# Substitutions in a minibinder against a RiboL-PSP-HEPN domain protein

The target was a RiboL-PSP-HEPN domain-containing protein from Bacteroidota.

Target sequence: MNNSNAQTYLDDCRDELAKVDLIIQAFGQFNDAVPFLTKYAIIKACGTIEQCFKTIIADHSSNGQSQQVKNYIDETVRKSSMNPNYSNICSLLKKFDGSWTTAFKNAVNAHTDKAQIETSLSSLNEERNKFAHGGQPSASFVNVQDYFTHARKIIDMLDTIIV

Starting binder sequence: MSEEVLKALEEVILGMADVVEEARRRGAEDLAREAALMFLELLEIYYRIARRLGADVSAFRRRIEGNPNYEEWKRLAREAARRR

This is the structural model for those sequences.
Amino acid sequence: MNNSNAQTYLDDCRDELAKVDLIIQAFGQFNDAVPFLTKYAIIKACGTIEQCFKTIIADHSSNGQSQQVKNYIDETVRKSSMNPNYSNICSLLKKFDGSWTTAFKNAVNAHTDKAQIETSLSSLNEERNKFAHGGQPSASFVNVQDYFTHARKIIDMLDTIIV
Amino acid sequence: MSEEVLKALEEVILGMADVVEEARRRGAEDLAREAALMFLELLEIYYRIARRLGADVSAFRRRIEGNPNYEEWKRLAREAARRR
């Protein structure tokens, strides 16, 4: 990837999911810790995608700018709370450059795995929202691994577009 | 249960504490409360497993309980538990 910070966040999430997998394999699927570990995986996967898309946009937009512009982007983008759903990603891109939004929509529509990427991204957001309201996950840990594997491809597209 | 598994669980617990603090910084109050409750529940599971294995948890306990946010995490967890 072009953005080294986003690459680090994705690698860290992969490693976190591998740690959760290790623990679940040691405990067994029916251990009472497994629902908590699955919730953790959901939060890390969804939160990583959010951190990545915000960081790609913020790093590019801050580069070569005054300290005042960097502070503004820090406060409005890096520190913001945004669900990493398709609509919010498109909305943020449009605030900076409408051509980024067009390129992103075209990249998603042309992707061989379009349907799985869209479903995986939607599922991660939905599961994190359930958690935030005290709900129980409907996804297994294996589902969360699969969701992250596909949903993170959104970040690959953004990294290519925002240069 | 290997030392590797206990270390992995310690890292997950620390990651959950980071989730709490990130949620607080962003003003995501519902997420912060639910994350804090889960942090304490995972911590209890860890201490139970470590006790059964005879593992020394003193360094990890000091790291967790020495964190200046530890009392706030307990308060948030109690709030989440009341709302259930």
């Amino acid at each position: 990837m072009n953005n080294s910070n986003a690459q680090t966040y994705l690698d860290d999430c992969r490693d976190e999911l591998a740690k959760v997998d290790l623990i679940i394999q040691a405990f067994g699927q029916f251990n009472d810790a497994v629902p908590f570990l699955t919730k953790y995986a959901i939060i890390k996967a969804c939160g990583t995608i959010e951190q990545c898309f915000k960081t790609i946009i913020a790093d590019h937009s801050s580069n070569g700018q005054s300290q005042q512009v960097k502070n503004y982007i820090d406060e409005t983008v890096r520190k913001s709370s945004m669900n990493p759903n398709y609509s919010n990603i498109c909305s943020l891109l449009k605030k900076f450059d409408g051509s980024w939004t067009t390129a992103f929509k075209n990249a998603v529509n042309a992707h061989t795995d379009k349907a799985q990427i869209e479903t995986s991204l939607s599922s991660l957001n939905e599961e994190r929202n359930k958690f935030a309201h005290g709900g129980q996950p409907s996804a297994s840990f294996v589902n969360v691994q699969d969701y992250f594997t596909h949903a993170r491809k959104i970040i690959d597209m953004l990294d290519t577009i925002i240069v | 249960m290997s030392e590797e598994v206990l270390k992995a669980l310690e890292e997950v617990i620390l990651g959950m504490a980071d989730v709490v603090e990130e949620a607080r910084r962003r003003g995501a109050e519902d997420l912060a409360r639910e994350a804090a409750l889960m942090f304490l529940e995972l911590l209890e599971i860890y201490y139970r497993i470590a006790r059964r294995l005879g593992a020394d948890v003193s360094a990890f306990r000091r790291r967790i309980e020495g964190n200046p946010n530890y009392e706030e995490w307990k308060r948030l967890a109690r709030e989440a538990a009341r709302r259930r």

All structures and outcomes described here were computed with a prediction model, not measured, and real binding may differ.

## Trial 1. Met1 to Gln and Met38 to Arg

The starting design served as the first parent, meaning the best design so far. Binder Met1 was changed to Gln and Met38 to Arg. Met1 had made no lasting contact with the target, whereas Met38, in helix 2, had rested against target Phe36, Lys39, Tyr40 and Phe131.

The variant was predicted to bind far worse and was discarded. It could not be placed reliably on the target. Arg38 was the likelier cause, since it would bring a long, positively charged side chain among aromatic rings and next to target Lys39, but the substitutions were not tested separately.

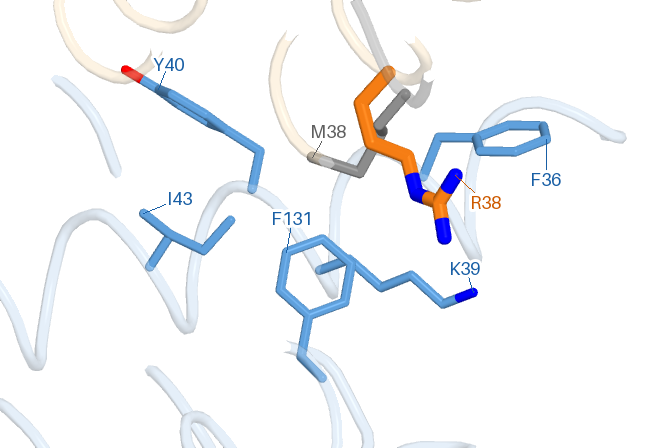
Binder Met38 (old side chain, gray) to Arg (new side chain, orange), with target Phe36, Lys39, Tyr40, Ile43 and Phe131 in blue. Each close-up shows one of several predicted models, with close polar atoms joined by dashes; the text goes by what most predictions agree on, which may be fewer bonds.

## Trial 2. Met16 to Asn

Binder Met16, in helix 1, had lain against target Tyr40 and was changed to Asn. Predicted binding was far better, and this variant became the parent.

Asn16 still touched Tyr40, but contacts shifted elsewhere. Binder Val12 reached target Ile23, Asp30 reached target Ala132, and Glu34 formed a salt bridge with target Lys39. Binder Leu31 and Ala35 left target Phe131, and Glu34 left target Gly134. The shorter side chain may have let the helices settle differently, although the contact at position 16 did not itself explain the gain.

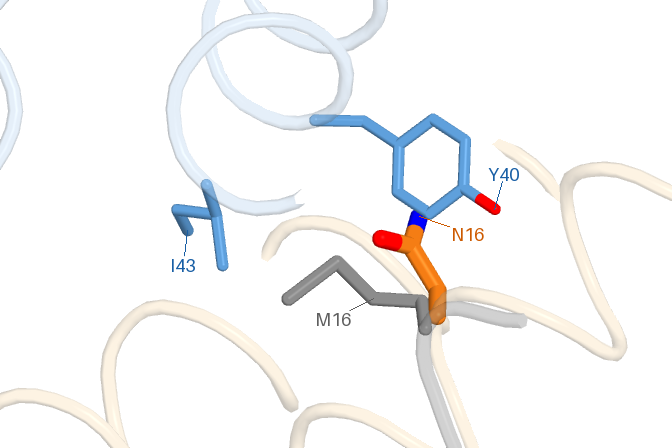
Binder Met16 to Asn, with target Tyr40 and Ile43.

## Trial 3. Glu34 to Leu and Glu41 to Met

Two acidic residues in binder helix 2 were replaced, Glu34 with Leu and Glu41 with Met. Glu34 had formed the salt bridge with target Lys39, and Glu41 had touched target Phe36. Together, the substitutions made predicted binding far worse, so the parent was kept.

Leu34 lay against target Phe131 and Met41 remained on Phe36, while binder Asp30 lost contact with target Ala132. The added hydrophobic surface may have been a poor exchange for the charge pairing with Lys39, though the effect could not be assigned to either position.

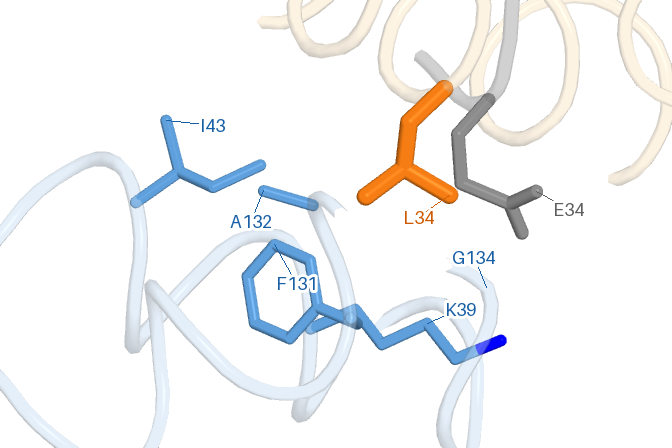
Binder Glu34 to Leu, with target Lys39, Ile43, Phe131, Ala132 and Gly134.

## Trial 4. Ala8 to Val

Binder Ala8, which had sat against target Lys19 and Ile23 from helix 1, was changed to Val. This variant was predicted to bind far worse than the parent and was not carried forward.

Val8 touched the same target residues, but its neighbors were disturbed. Binder Glu4, Val5 and Leu9 lost contact with target Leu22, Ala26 and Ile23, respectively, while Val5, Val12 and Leu31 picked up target Phe27, Leu37 and Phe131. The branched side chain probably nudged helix 1 out of a close fit. Valine also favors helices less than alanine does.

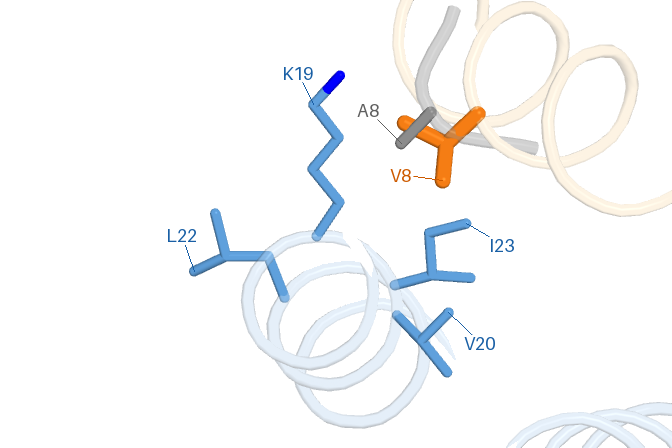
Binder Ala8 to Val, with target Lys19, Val20, Leu22 and Ile23.

## Trial 5. Val12 to Ile and Ile45 to Tyr

Binder Val12 was changed to Ile and Ile45 to Tyr. Val12, in helix 1, had contacted target Ile23 and Tyr40, and Ile45, in helix 2, had contacted target Ala33. The parent was retained, as the variant was predicted to bind worse.

Both larger side chains reached further, Ile12 adding target Val20 and Tyr45 adding target Asp32. Binder Arg26 gained a hydrogen bond to target Ser81, but Leu9 parted from target Phe27. Extra bulk at either site may have strained the neighboring fit, so additional contacts were no assurance of improvement.

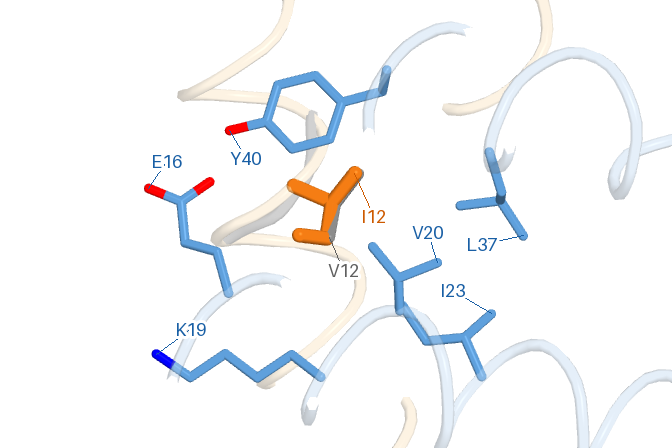
Binder Val12 to Ile, with target Lys19, Val20, Ile23, Leu37 and Tyr40.

## Trial 6. Gly15 to Asp and Met38 to Phe

Binder Gly15 was changed to Asp and Met38 to Phe. Gly15, in helix 1, had only grazed target Tyr40, and Met38 in this parent lay against target Lys39, Tyr40 and Ile43. The result was far worse predicted binding, and the variant was dropped.

No dependable bound arrangement emerged. Both substitutions added volume near Tyr40, and Asp15 could also have buried a charge. Crowding at either position was a plausible cause.

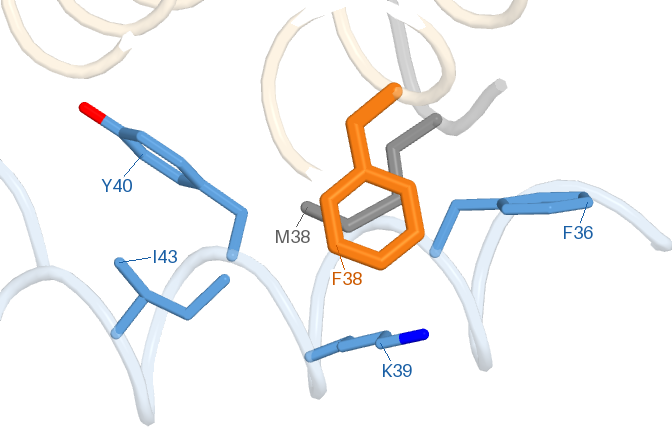
Binder Met38 to Phe, with target Phe36, Lys39, Tyr40 and Ile43.

## Trial 7. Gly15 to Met and Met38 to Trp

Binder Gly15, at the edge of target Tyr40, was changed to Met, and Met38, against target Lys39, Tyr40 and Ile43, was changed to Trp. This pair was predicted to bind far worse, leaving the parent unchanged.

The position of the binder on the target was again uncertain. Neither new residue was charged, which suggested size as the problem shared with trial 6. Every variant with a bulkier residue at position 38 had fared badly, but each carried a second substitution, and Gly15 might also have needed to stay small.

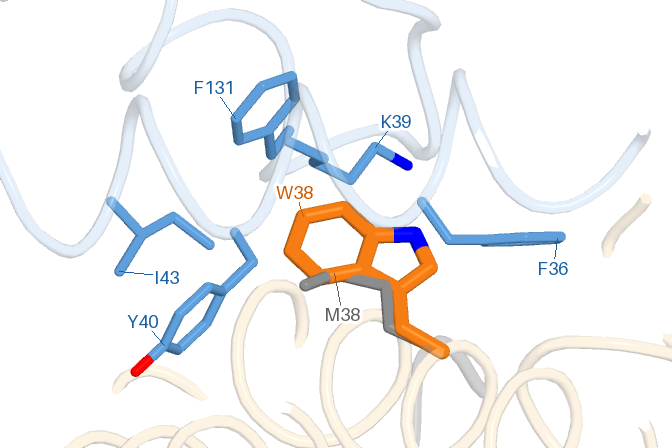
Binder Met38 to Trp, with the variant laid onto the parent's pose beside target Phe36, Lys39, Tyr40, Ile43 and Phe131.

## Trial 8. Ala28 to Glu and Glu41 to Arg

Binder Ala28 was changed to Glu and Glu41 to Arg. Ala28, in the loop after helix 1, had no persistent contact with the target, and Glu41 had touched target Phe36. The variant was predicted to bind better and replaced the parent.

Glu28 formed a hydrogen bond with target Ser81 and a salt bridge with target Arg128, while Arg41 stayed against Phe36. The new polar anchor in the loop offered the simplest explanation. However, arginine can interact favorably with an aromatic ring, so Arg41 may have contributed.

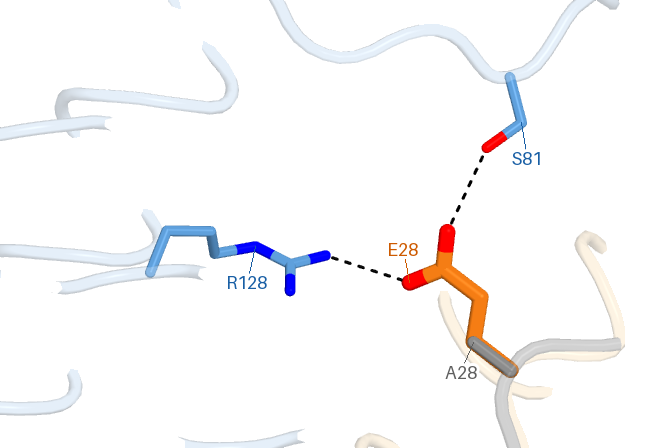
Binder Ala28 to Glu, with target Ser81 and Arg128.

## Trial 9. Arg26 to Leu and Met38 to Asn

Binder Arg26 was changed to Leu and Met38 to Asn. Arg26, at the end of helix 1, had touched target Ser81 and formed a salt bridge with target Glu50, but lay near the like charges of target Lys54 and Arg128. Met38 had contacted target Phe36, Lys39, Tyr40 and Ile43. Predicted binding was better with this pair, which was carried into the new parent.

Leu26 rested against target Lys79 and Ser81. Asn38 touched target Phe36 and Phe131 and hydrogen-bonded to the backbone of Phe36. Binder Val5 moved from target Leu22 to Ile23, Val12 gained target Lys19 and Val20, and both Ala8 and Glu34 lost a lysine contact, with target Lys19 and Lys39 respectively.

Removing Arg26 may have relieved repulsion, and the compact Asn38 may have fitted where larger residues could not. Their separate contributions remained unknown.

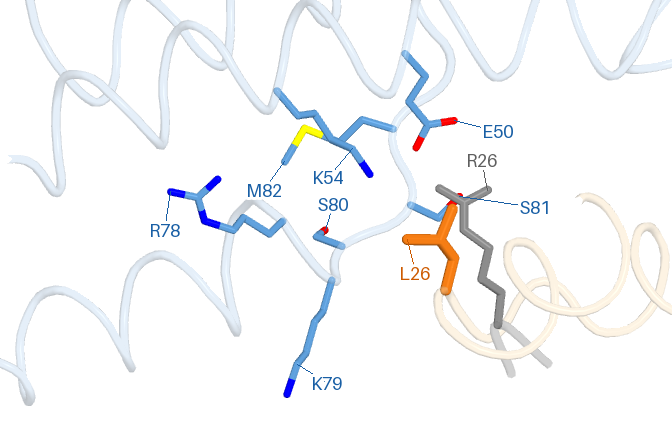
Binder Arg26 to Leu, with target Glu50, Lys54, Arg78, Lys79, Ser80 and Ser81.

## Trial 10. Arg25 to Lys

Binder Arg25, late in helix 1, had donated a hydrogen bond to the backbone of target Arg78 and was changed to Lys. The variant was predicted to bind about as well as the parent, which was kept.

Lys25 held no consistent contact with the target. The lost hydrogen bond apparently contributed little, perhaps because water could satisfy the same groups.

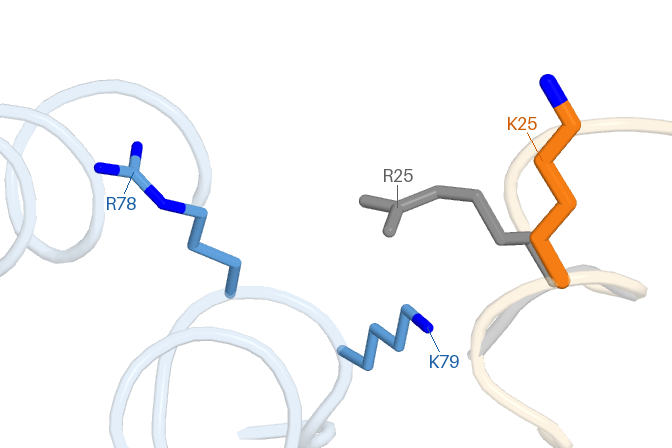
Binder Arg25 to Lys, with target Arg78 and Lys79.

## Trial 11. Leu26 to Gln

Binder Leu26, lying against target Lys79 and Ser81, was changed to Gln. Predicted binding was essentially unchanged, and Leu26 was retained.

Gln26 touched only Ser81, and binder Arg25 lost its hydrogen bond to target Arg78. Because a polar residue served about as well as leucine, any benefit at this position in trial 9 more likely came from removing arginine than from adding hydrophobic contact.

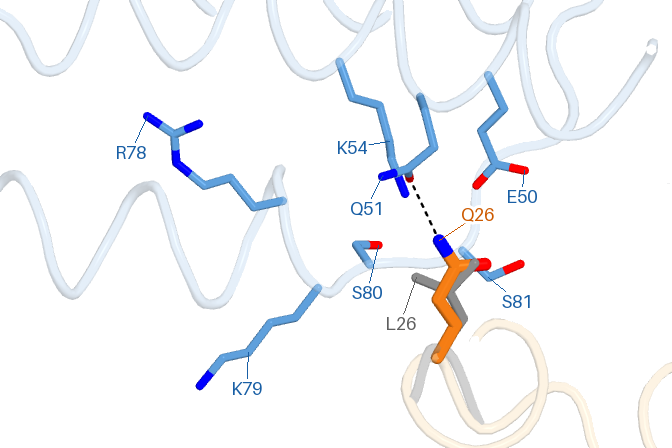
Binder Leu26 to Gln, with target Glu50, Lys54, Arg78, Lys79, Ser80 and Ser81.

## Trial 12. Val19 to Tyr

Binder Val19, in helix 1, had contacted target Ile43 and was changed to Tyr. The substitution made little difference to predicted binding and was not adopted.

Tyr19 kept the Ile43 contact. Binder Ala8 reached target Lys19 and Ala35 reached target Phe131, while binder Arg84 came near the like charge of target Lys39. The site seemed to have room for a ring without rewarding it.

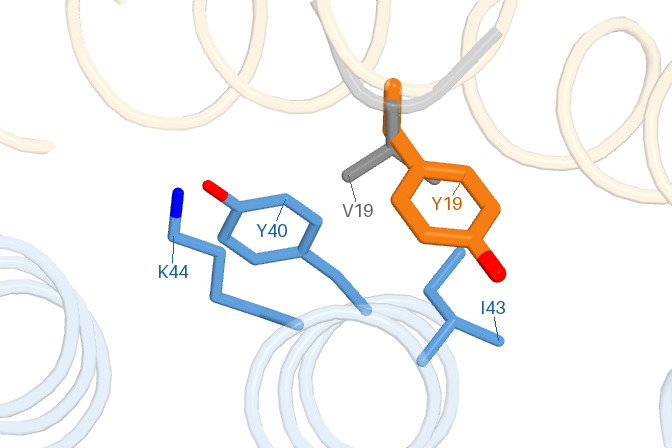
Binder Val19 to Tyr, with target Tyr40, Ile43 and Lys44.

## Trial 13. Arg48 to Lys

Binder Arg48, in helix 2, had formed a salt bridge with target Asp32 and was changed to Lys. Variant and parent were predicted to bind similarly, so the parent stood.

Lys48 did not maintain the bridge. This pairing at the rim of the interface was probably of minor value, although the conserved positive charge may have preserved some longer-range attraction.

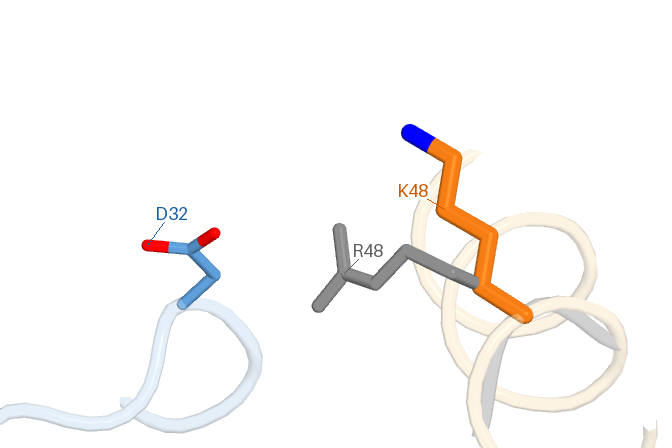
Binder Arg48 to Lys, with target Asp32.

## Trial 14. Leu9 to Phe and Val19 to Leu

In binder helix 1, Leu9 was changed to Phe and Val19 to Leu. Leu9 had contacted target Ile23 and Phe27, and Val19 had contacted target Ile43. Predicted binding stayed at about the parent's level, and neither substitution was kept.

Phe9 held on to Ile23 but exchanged Phe27 for target Ala33, while Leu19 spread onto target Tyr40 and Lys44. Binder Ala8 gained target Lys19, and Arg25 lost its bond to target Arg78. Both sites appeared tolerant of larger hydrophobic residues, though opposing effects could have cancelled.

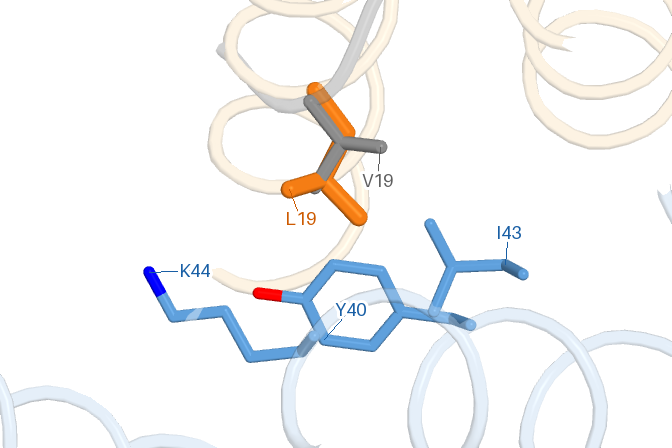
Binder Val19 to Leu, with target Tyr40, Ile43 and Lys44.

## Trial 15. Ile45 to Val

Binder Ile45, which had touched target Asp32, Ala33 and Phe36, was shortened to Val. No clear change in binding was predicted, and the parent remained.

Val45 contacted only Ala33, suggesting that the extra reach of isoleucine mattered little. Considered with the tyrosine in trial 5, this was consistent with a modest aliphatic residue being sufficient here.

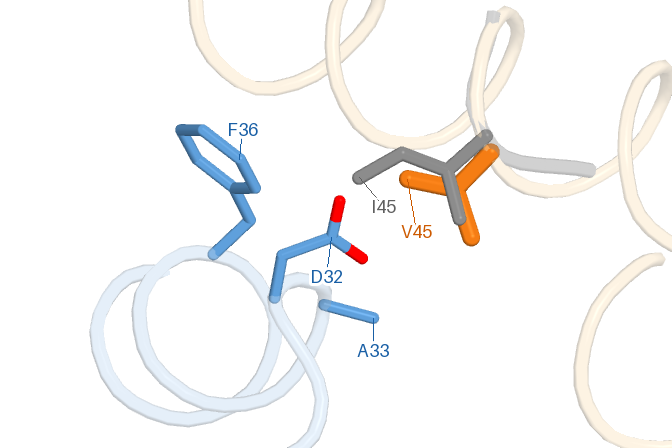
Binder Ile45 to Val, with target Asp32, Ala33 and Phe36.

## Final design

The best design overall came from trial 9 and carried Met16 to Asn, Arg26 to Leu, Ala28 to Glu, Met38 to Asn and Glu41 to Arg. It was predicted to bind far better than the starting design, with a confidently modelled interface.

Final binder sequence: MSEEVLKALEEVILGNADVVEEARRLGEEDLAREAALNFLRLLEIYYRIARRLGADVSAFRRRIEGNPNYEEWKRLAREAARRR

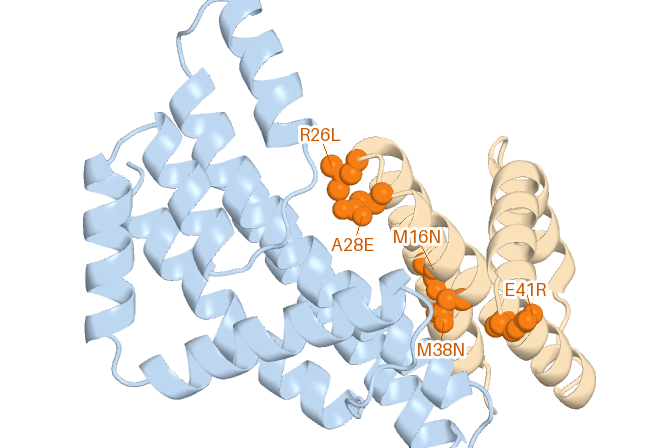
The final complex, with the target in pale blue, the binder in pale orange and the side chains that differ from the start as orange spheres.

## What the predictions favored

The modelled interface rested on a largely hydrophobic target surface. Binder Val5, Ala8, Leu9 and Val12 covered the region around target Ile23 and Phe27. Binder Arg41, Leu42 and Ile45 met target Phe36, and Leu31 and Glu34 met target Phe131.

The predictions favored compact side chains in the middle of this surface: alanine at binder position 8, asparagine at 16 beside target Tyr40 and, with less direct evidence, asparagine at 38 bonded to the backbone of target Phe36. Near target Lys54 and Arg128, they favored an acidic residue at binder position 28 and an uncharged one at 26, although the gains there came from paired substitutions. Positions 19, 25 and 48 tolerated the replacements tried, and position 45 tolerated shortening.

The main feature to avoid was added bulk where the fit was close, namely valine at binder position 8 and, judging from paired substitutions, larger residues at 15 or 38 and at 12 or 45. Making Glu34 and Glu41 hydrophobic together was also disfavored. Overall, predicted binding seemed to depend more on close fit and well-placed charge than on larger hydrophobic side chains.